# Mutating a minibinder against NADPH azoreductase

The target was NADPH azoreductase.

Target sequence: MTIKLLGIAGSMRSNSYSFKALEHALKIAKNNYNAEINLFDLRKNRLPIYEPNLNHDHIQTAEKESLQMANTLVKWADAIILTSPDYHGSMSGVLKNFLDYFWKEFSGKTFGYICASHEKGLTVMEQMRTAVRQCYGWSMPYGISTSSDDFDDAGNITNKKTLLRIEMLSRDLVYYGKAIRNQFLTDASNKVKESYSFLTANKD

Starting minibinder: RRRRDREEEEEDDDEDRARAERIAQMLLTGASDAAIDDELAQLIARLQEREADGDDDDDDSRRLRSLVFRLLALKDER

Predicted complex (target, then binder):
């Protein structure tokens, strides 16, 4: 099974540190651990504000296109990296808006977390974990905090500890994500009534 | 180096076109949503690579973007 890894960039700042760390994590997963990768950048692909009964007359063409792309990529993914700056001890508004669109699509998938923060980002990552857990997603037991000190002027990661942690995350998402995904899909296929997959599996 | 880059771009464009045709055929023949999403995700990845390289303003990048969203719209209609 080839792991399909989706990165969500939740910063509206061009070339943010969380975005650069995400790009590096995806590249490692692809090149070293044979993942298929995609990146969905919320800065470039703006979503309409979530509404339960979204009015099509109020959706811009570009927003409708972004939502179609997000839906396809989330369904495609086996594992997801969520990234965000630290805004007041929480995730960005655009990332929370992205999360509001999904529920069962996250079920049985494994999530990693990267936060750009001067304060380690623990509160931000716990809030992301809470949202994901409510959607029956699995979380890596650790996340990555990064800041300007980890990068050179060209945007390359120079901090050796940060590089090792990003590779650890990328590797673990591929290997643990595969194990979790395989078990979920097996249970869903066999319609195992004792599994949460019975309640959350997509009809497709 | 430039000659190599041109050959890779032409090969990539042929692959992108072939994938788009395969997706259209899968939509017409009733392939599963998962199979279609796998092919669409690869085409989306190609589009994002082109746009990240600063190629989003050329005719080929605009053509690929239009093709991706036309295919997405067709999937939603079925």
């Amino acid at each position: 099974m080839t792991i399909k890894l989706l990165g969500i960039a939740g910063s509206m700042r061009s070339n943010s540190y969380s975005f650069k760390a995400l790009e590096h994590a995806l590249k490692i997963a692809k090149n070293n651990y044979n993942a298929e990768i995609n990146l969905f950048d919320l800065r470039k692909n703006r979503l309409p504000i979530y509404e339960p009964n979204l009015n099509h007359d109020h959706i811009q063409t570009a927003e409708k296109e972004s939502l179609q792309m997000a839906n396809t990529l989330v369904k495609w993914a086996d594992a997801i990296i969520l990234t965000s700056p630290d805004y007041h001890g929480s995730m960005s508004g655009v990332l929370k808006n992205f999360l509001d669109y999904f529920w069962k699509e996250f079920s049985g998938k494994t999530f990693g977390y990267i936060c750009a923060s001067h304060e380690k980002g623990l509160t931000v990552m716990e809030q992301m974990r809470t949202a994901v857990r409510q959607c029956y997603g699995w979380s890596m037991p650790y996340g990555i905090s990064t800041s300007s000190d980890d990068f050179d002027d060209a945007g390359n990661i120079t901090n050796k500890k940060t590089l090792l942690r990003i590779e650890m995350l990328s590797r673990d998402l591929v290997y643990y994500g595969k194990a979790i995904r395989n078990q979920f899909l097996t249970d869903a296929s066999n319609k195992v009534k004792e599994s949460y997959s019975f309640l959350t599996a997509n009809k497709d | 180096r430039r000659r190599r880059d041109r050959e890779e771009e032409e090969e990539d464009d042929d692959e992108d076109r072939a994938r788009a045709e395969r997706i259209a055929q899968m939509l017409l023949t009733g392939a599963s949503d998962a199979a279609i999403d796998d092919e669409l995700a690869q085409l989306i990845a190609r589009l994002q690579e082109r746009e990240a390289d600063g190629d989003d303003d050329d005719d080929d990048s605009r053509r690929l973007r239009s093709l991706v969203f036309r295919l997405l719209a067709l999937k939603d209609e079925r």

All structures and effects described here were computed, and none was measured in an experiment.

## Trial 1: A45I/K75L

In the binder, Ala45 on helix 2 made a backbone hydrogen bond with target Asn38, and Lys75 on helix 3 hydrogen-bonded to target Thr72. It seemed from the prediction that the A45I/K75L variant bound far less strongly than the starting sequence, which remained the working design.

The variant could not be placed reliably on the target. Leucine cannot form lysine's side-chain hydrogen bond, but neither mutation was tested alone, so the cause stayed open.

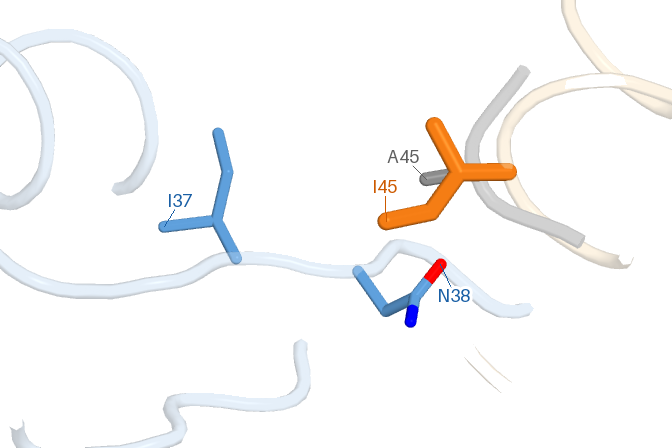
A45I is shown near target Ile37 and Asn38, with the old side chain in gray, the new one in orange and target residues in blue. Each close-up shows one of several predicted models, with close polar atoms joined by dashes; the text follows the consensus of the predictions, so the two can differ.

## Trial 2: Q48N

Binder Gln48, on helix 2, hydrogen-bonded to the backbone of target Leu39. For the Q48N variant, predicted binding improved, and it became the working design.

Asn48 kept that bond and added one to target Asn38, suggesting that the shorter amide fitted this strand better. Elsewhere, binder Gln42 and Arg65 gained hydrogen bonds to target Glu36 and Asn45, respectively, and binder Glu49 formed a salt bridge with target Lys30.

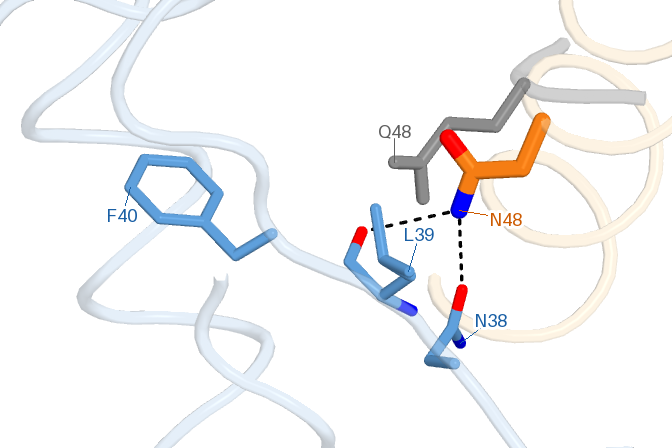
Q48N is shown with target Asn38, Leu39 and Phe40.

## Trial 3: F69M

Binder Phe69, on helix 3, rested against target Glu65 and Met69. The F69M form was predicted to perform on a par with the working design and was not kept.

Methionine touched the same residues, so an aromatic ring appeared unnecessary here. Binder Gln42 lost its hydrogen bond to target Glu36.

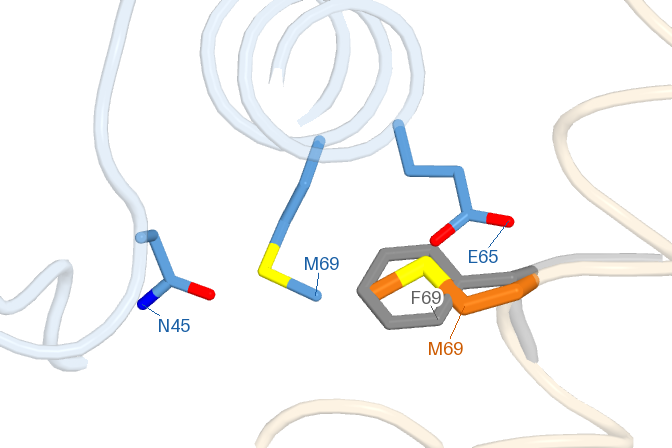
F69M is shown with target Asn45, Glu65 and Met69.

## Trial 4: E51Y/F69N

Binder Glu51, on helix 2, only grazed target Lys44, while binder Phe69 lay against target Glu65 and Met69. In the model, the E51Y/F69N variant seemed to bind about as strongly as the working design, which stayed in place.

Tyr51 leaned on target Lys44. Asn69 touched and hydrogen-bonded to target Glu65 but no longer packed against the target's methionine, and the salt bridge from binder Glu49 to target Lys30 disappeared. Gains and losses may have cancelled.

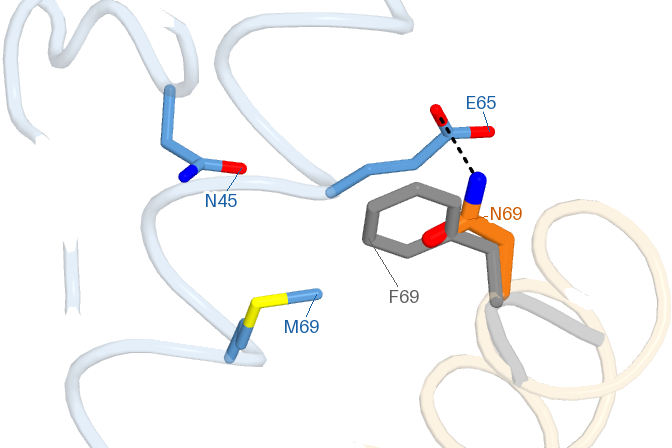
F69N is shown with target Asn45, Glu65 and Met69.

## Trial 5: A45D

Binder Ala45 contacted target Asn38 through a backbone hydrogen bond. For the A45D variant, computed binding was essentially unchanged, and the mutation was dropped.

Asp45 merely brushed target Lys30, Ile37 and Asn38. Its charge might have complemented the lysine, but no salt bridge formed, perhaps because aspartate was too short.

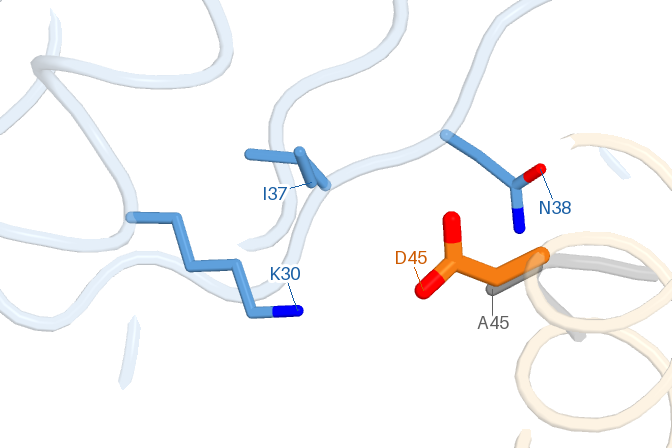
A45D is shown with target Lys30, Ile37 and Asn38.

## Trial 6: A41L/A73V

Binder Ala41, on helix 2, sat against target Trp76 and made a backbone hydrogen bond with target Asn38. Binder Ala73, on helix 3, hardly reached target Gln68. The A41L/A73V form performed far worse than the working design in the prediction and was discarded.

No dependable binding arrangement emerged. Leucine may have been too bulky beside the tryptophan, although a contribution from Val73 could not be excluded.

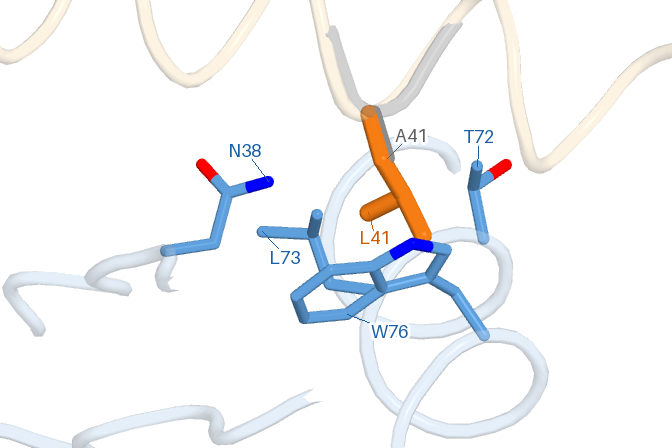
A41L is shown with target Asn38, Thr72, Leu73 and Trp76, with the variant laid onto the earlier design's pose.

## Trial 7: D37N/L71H

Binder Asp37, on helix 2, lay against target Thr72, whereas binder Leu71, on helix 3, had no lasting target contact. The D37N/L71H variant was predicted to bind less strongly than the working design and was set aside.

Asn37 still touched Thr72 and His71 found no stable partner, but binder Lys75 lost its hydrogen bond to the threonine. Removing a negative charge near the target's own Lys75 may have hurt, as may replacing a helix-favoring leucine.

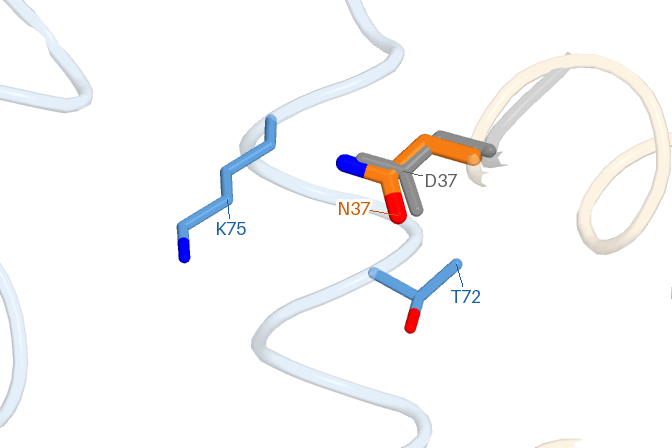
D37N is shown with target Thr72 and Lys75.

## Trial 8: D56L

Asp56, in a binder loop, had only marginal contact with target Lys44. For D56L, modelled binding stayed about the same, and the working design was retained.

Leu56 made no persistent contact, suggesting that this position contributed little to the interface.

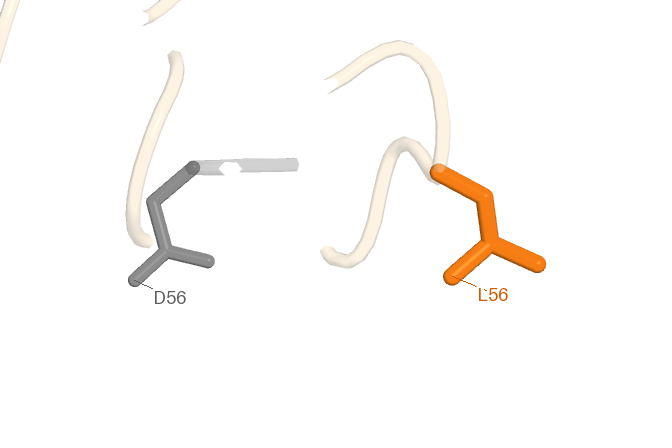
D56L is shown with the old binder laid onto the new pose and no target residue close enough to draw.

## Trial 9: A45Y/F69M

Binder Ala45 made its backbone hydrogen bond with target Asn38, and binder Phe69 met target Glu65 and Met69. Against the target, the A45Y/F69M form was predicted to perform better than the working design, and both mutations were carried forward.

Tyr45 lay against target Ile37 and hydrogen-bonded to target Lys30, which lost its salt bridge with binder Glu49. The new methionine preserved the phenylalanine's contacts. Since F69M alone had made little difference, tyrosine probably supplied the gain, offering both a ring for nonpolar packing and a hydroxyl with long reach.

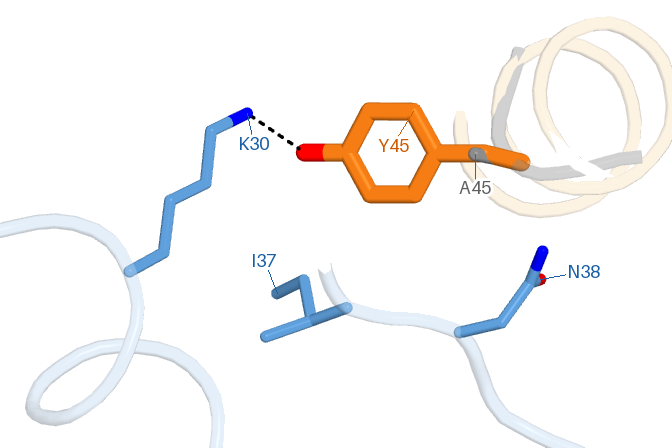
A45Y is shown with target Lys30, Ile37 and Asn38.

## Trial 10: R65F/L72M

On binder helix 3, Arg65 now only skimmed target Asn45 and Met69, while Leu72 nestled against target Gln68, Met69 and Thr72. The model suggested that the R65F/L72M variant bound less strongly than the working design, so it was not adopted.

Phe65 touched target Glu65, Met72 kept the leucine's partners, and binder Glu51 gained packing and a salt bridge with target Lys44. However, hydrogen bonds from binder Asn48 to target Asn38 and binder Lys75 to target Thr72 vanished, as did contact between the two chains' Met69 residues. Either mutation could have been responsible.

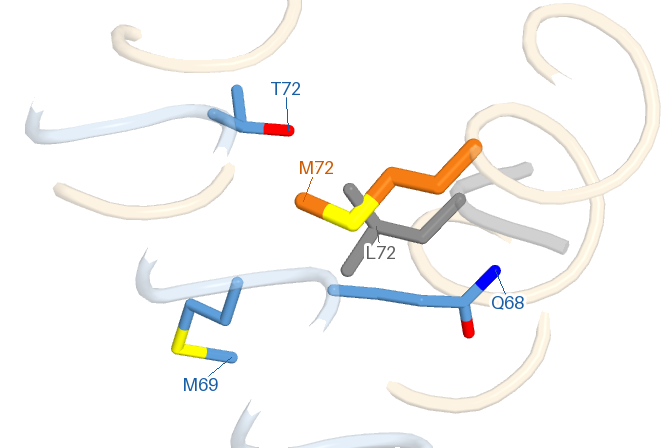
L72M is shown with target Gln68, Met69 and Thr72.

## Trial 11: D37L

Binder Asp37 rested on target Thr72. For the D37L variant, predicted binding deteriorated, and the aspartate stayed.

Leu37 touched both Thr72 and Lys75 of the target, but binder Asn48 and Lys75 lost their respective hydrogen bonds to target Asn38 and Thr72. Extra nonpolar contact apparently could not replace an acidic group near the target's lysine.

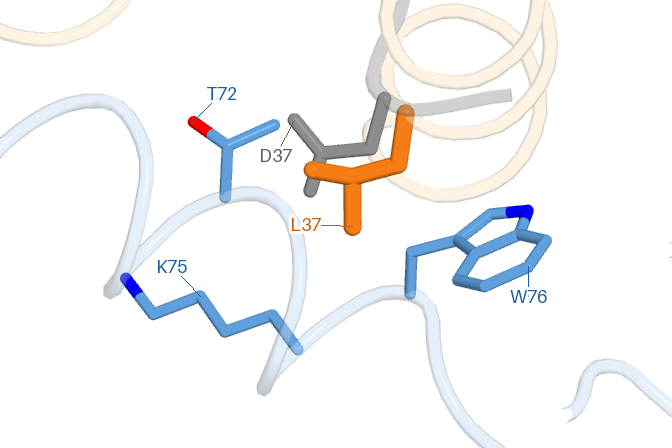
D37L is shown with target Thr72, Lys75 and Trp76.

## Trial 12: R65E

Binder Arg65 lightly touched target Asn45 and Met69. The R65E form performed worse than the working design in the calculation and was not kept.

Glu65 had no consistent target partner, although binder Glu51 gained a salt bridge with target Lys44. The contacts did not explain the decline, but losing a positive charge near the target's Glu65 could have mattered both here and with R65F.

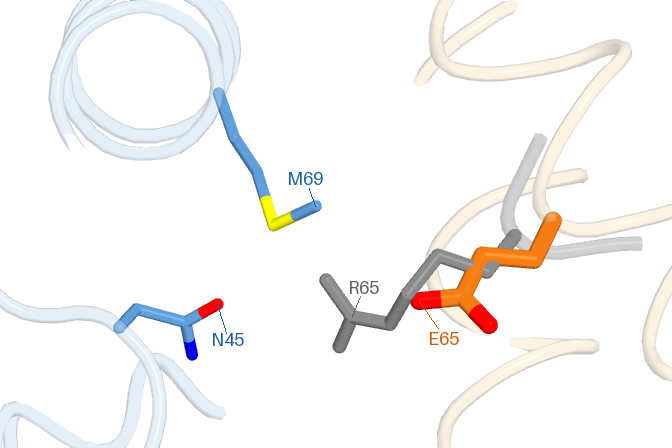
R65E is shown with target Asn45 and Met69.

## Trial 13: D37E

Binder Asp37, the neighbor of target Thr72, was lengthened to glutamate. It seemed from the model that the D37E variant bound about as strongly as the working design, which was retained.

Glu37 reached target Thr72 and Lys75, as leucine had, and binder Lys75 again lost its hydrogen bond to Thr72. That loss alone therefore seemed tolerable. The contrast with leucine pointed to a preference for negative charge, though no salt bridge appeared.

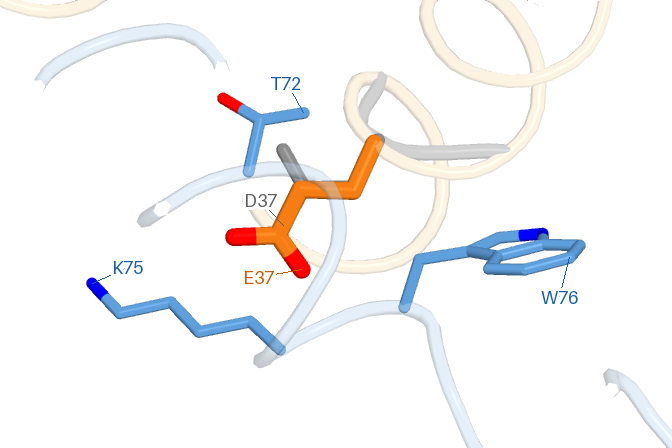
D37E is shown with target Thr72, Lys75 and Trp76.

## Trial 14: L28K/D37L

Binder Leu28, on helix 1, had no regular contact with the target, while binder Asp37 adjoined target Thr72. For L28K/D37L, computed binding weakened, and neither mutation was kept.

Lys28 did not engage the target either. Leu37 reproduced the contacts and hydrogen-bond losses of D37L alone, which probably accounted for the result.

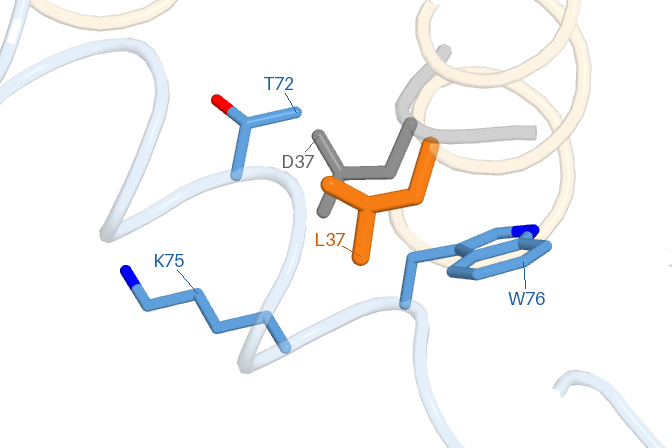
D37L is shown beside target Thr72, Lys75 and Trp76.

## Trial 15: L72I

Binder Leu72 lay across target Gln68, Met69 and Thr72. The L72I form was predicted to perform on a par with the working design and was not adopted.

Ile72 kept only Gln68, and binder Met69 shifted from target Met69 toward that same glutamine. Binder Asn48 and Lys75 lost their hydrogen bonds to target Asn38 and Thr72. The contacts did not explain why these losses cost so little.

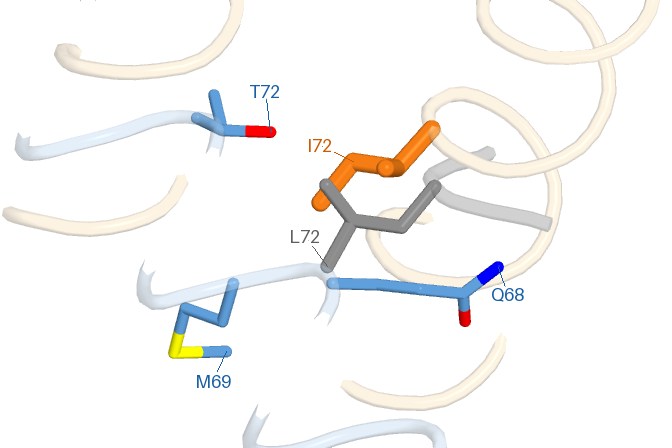
L72I is shown with target Gln68, Met69 and Thr72.

## Trial 16: I23V/D37L

Binder Ile23, on helix 1, made no sustained target contact, and binder Asp37 sat against target Thr72. The I23V/D37L variant seemed, by prediction, to bind less strongly than the working design and was discarded.

Val23 also lacked a stable partner, while Leu37 again touched target Thr72 and Lys75. The hydrogen bonds lost with D37L alone disappeared, along with that from binder Gln42 to target Glu36. Leu37 was again the likely cause.

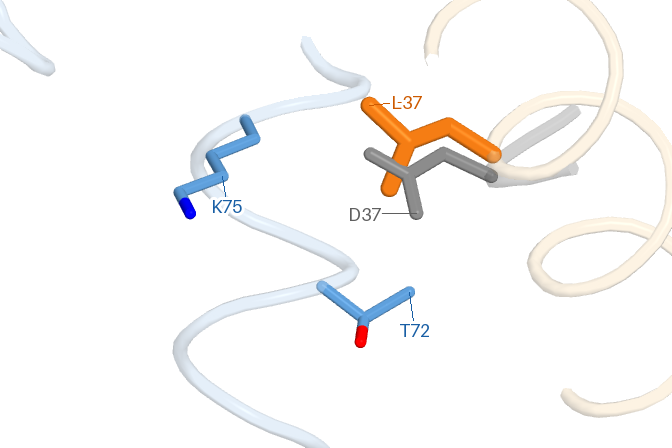
D37L is shown beside target Thr72 and Lys75.

## The final design

The best design carried A45Y/Q48N/F69M. It was predicted to bind far better than the starting minibinder, with a confidently modelled interface.

Final sequence: RRRRDREEEEEDDDEDRARAERIAQMLLTGASDAAIDDELAQLIYRLNEREADGDDDDDDSRRLRSLVMRLLALKDER

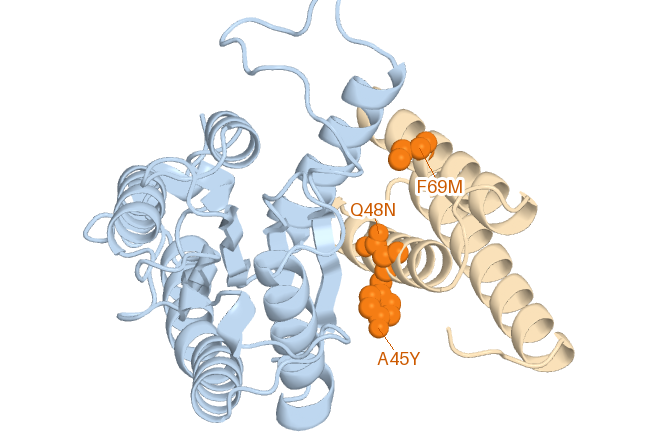
The whole final complex is shown with the target in pale blue, the binder in pale orange and the side chains that differ from the start as orange spheres.

## What this target wants from a binder

The predictions favor a binder helix 2 that matches the target's strand around Asn38. Binder position 48 suits a short amide that bonds to Asn38 and the Leu39 backbone, and position 45 suits a tyrosine spanning target Ile37 and Lys30. Binder Asp38 and Gln42, never varied, add polar links to target Lys4 and Glu36.

Against the target's helix from Glu65 to Trp76, the modelled packing comes largely from binder Leu40, Ala41, Ile44, Met69 and Leu72, while binder Lys75 hydrogen-bonds to Thr72. Binder position 69 accepts phenylalanine or methionine, and position 72 leucine or isoleucine.

The predictions also favor an acidic side chain at binder position 37 and arginine at 65, and argue against leucine at the former and glutamate at the latter. The pairs A45I/K75L and A41L/A73V are best avoided, although their individual effects remain unknown.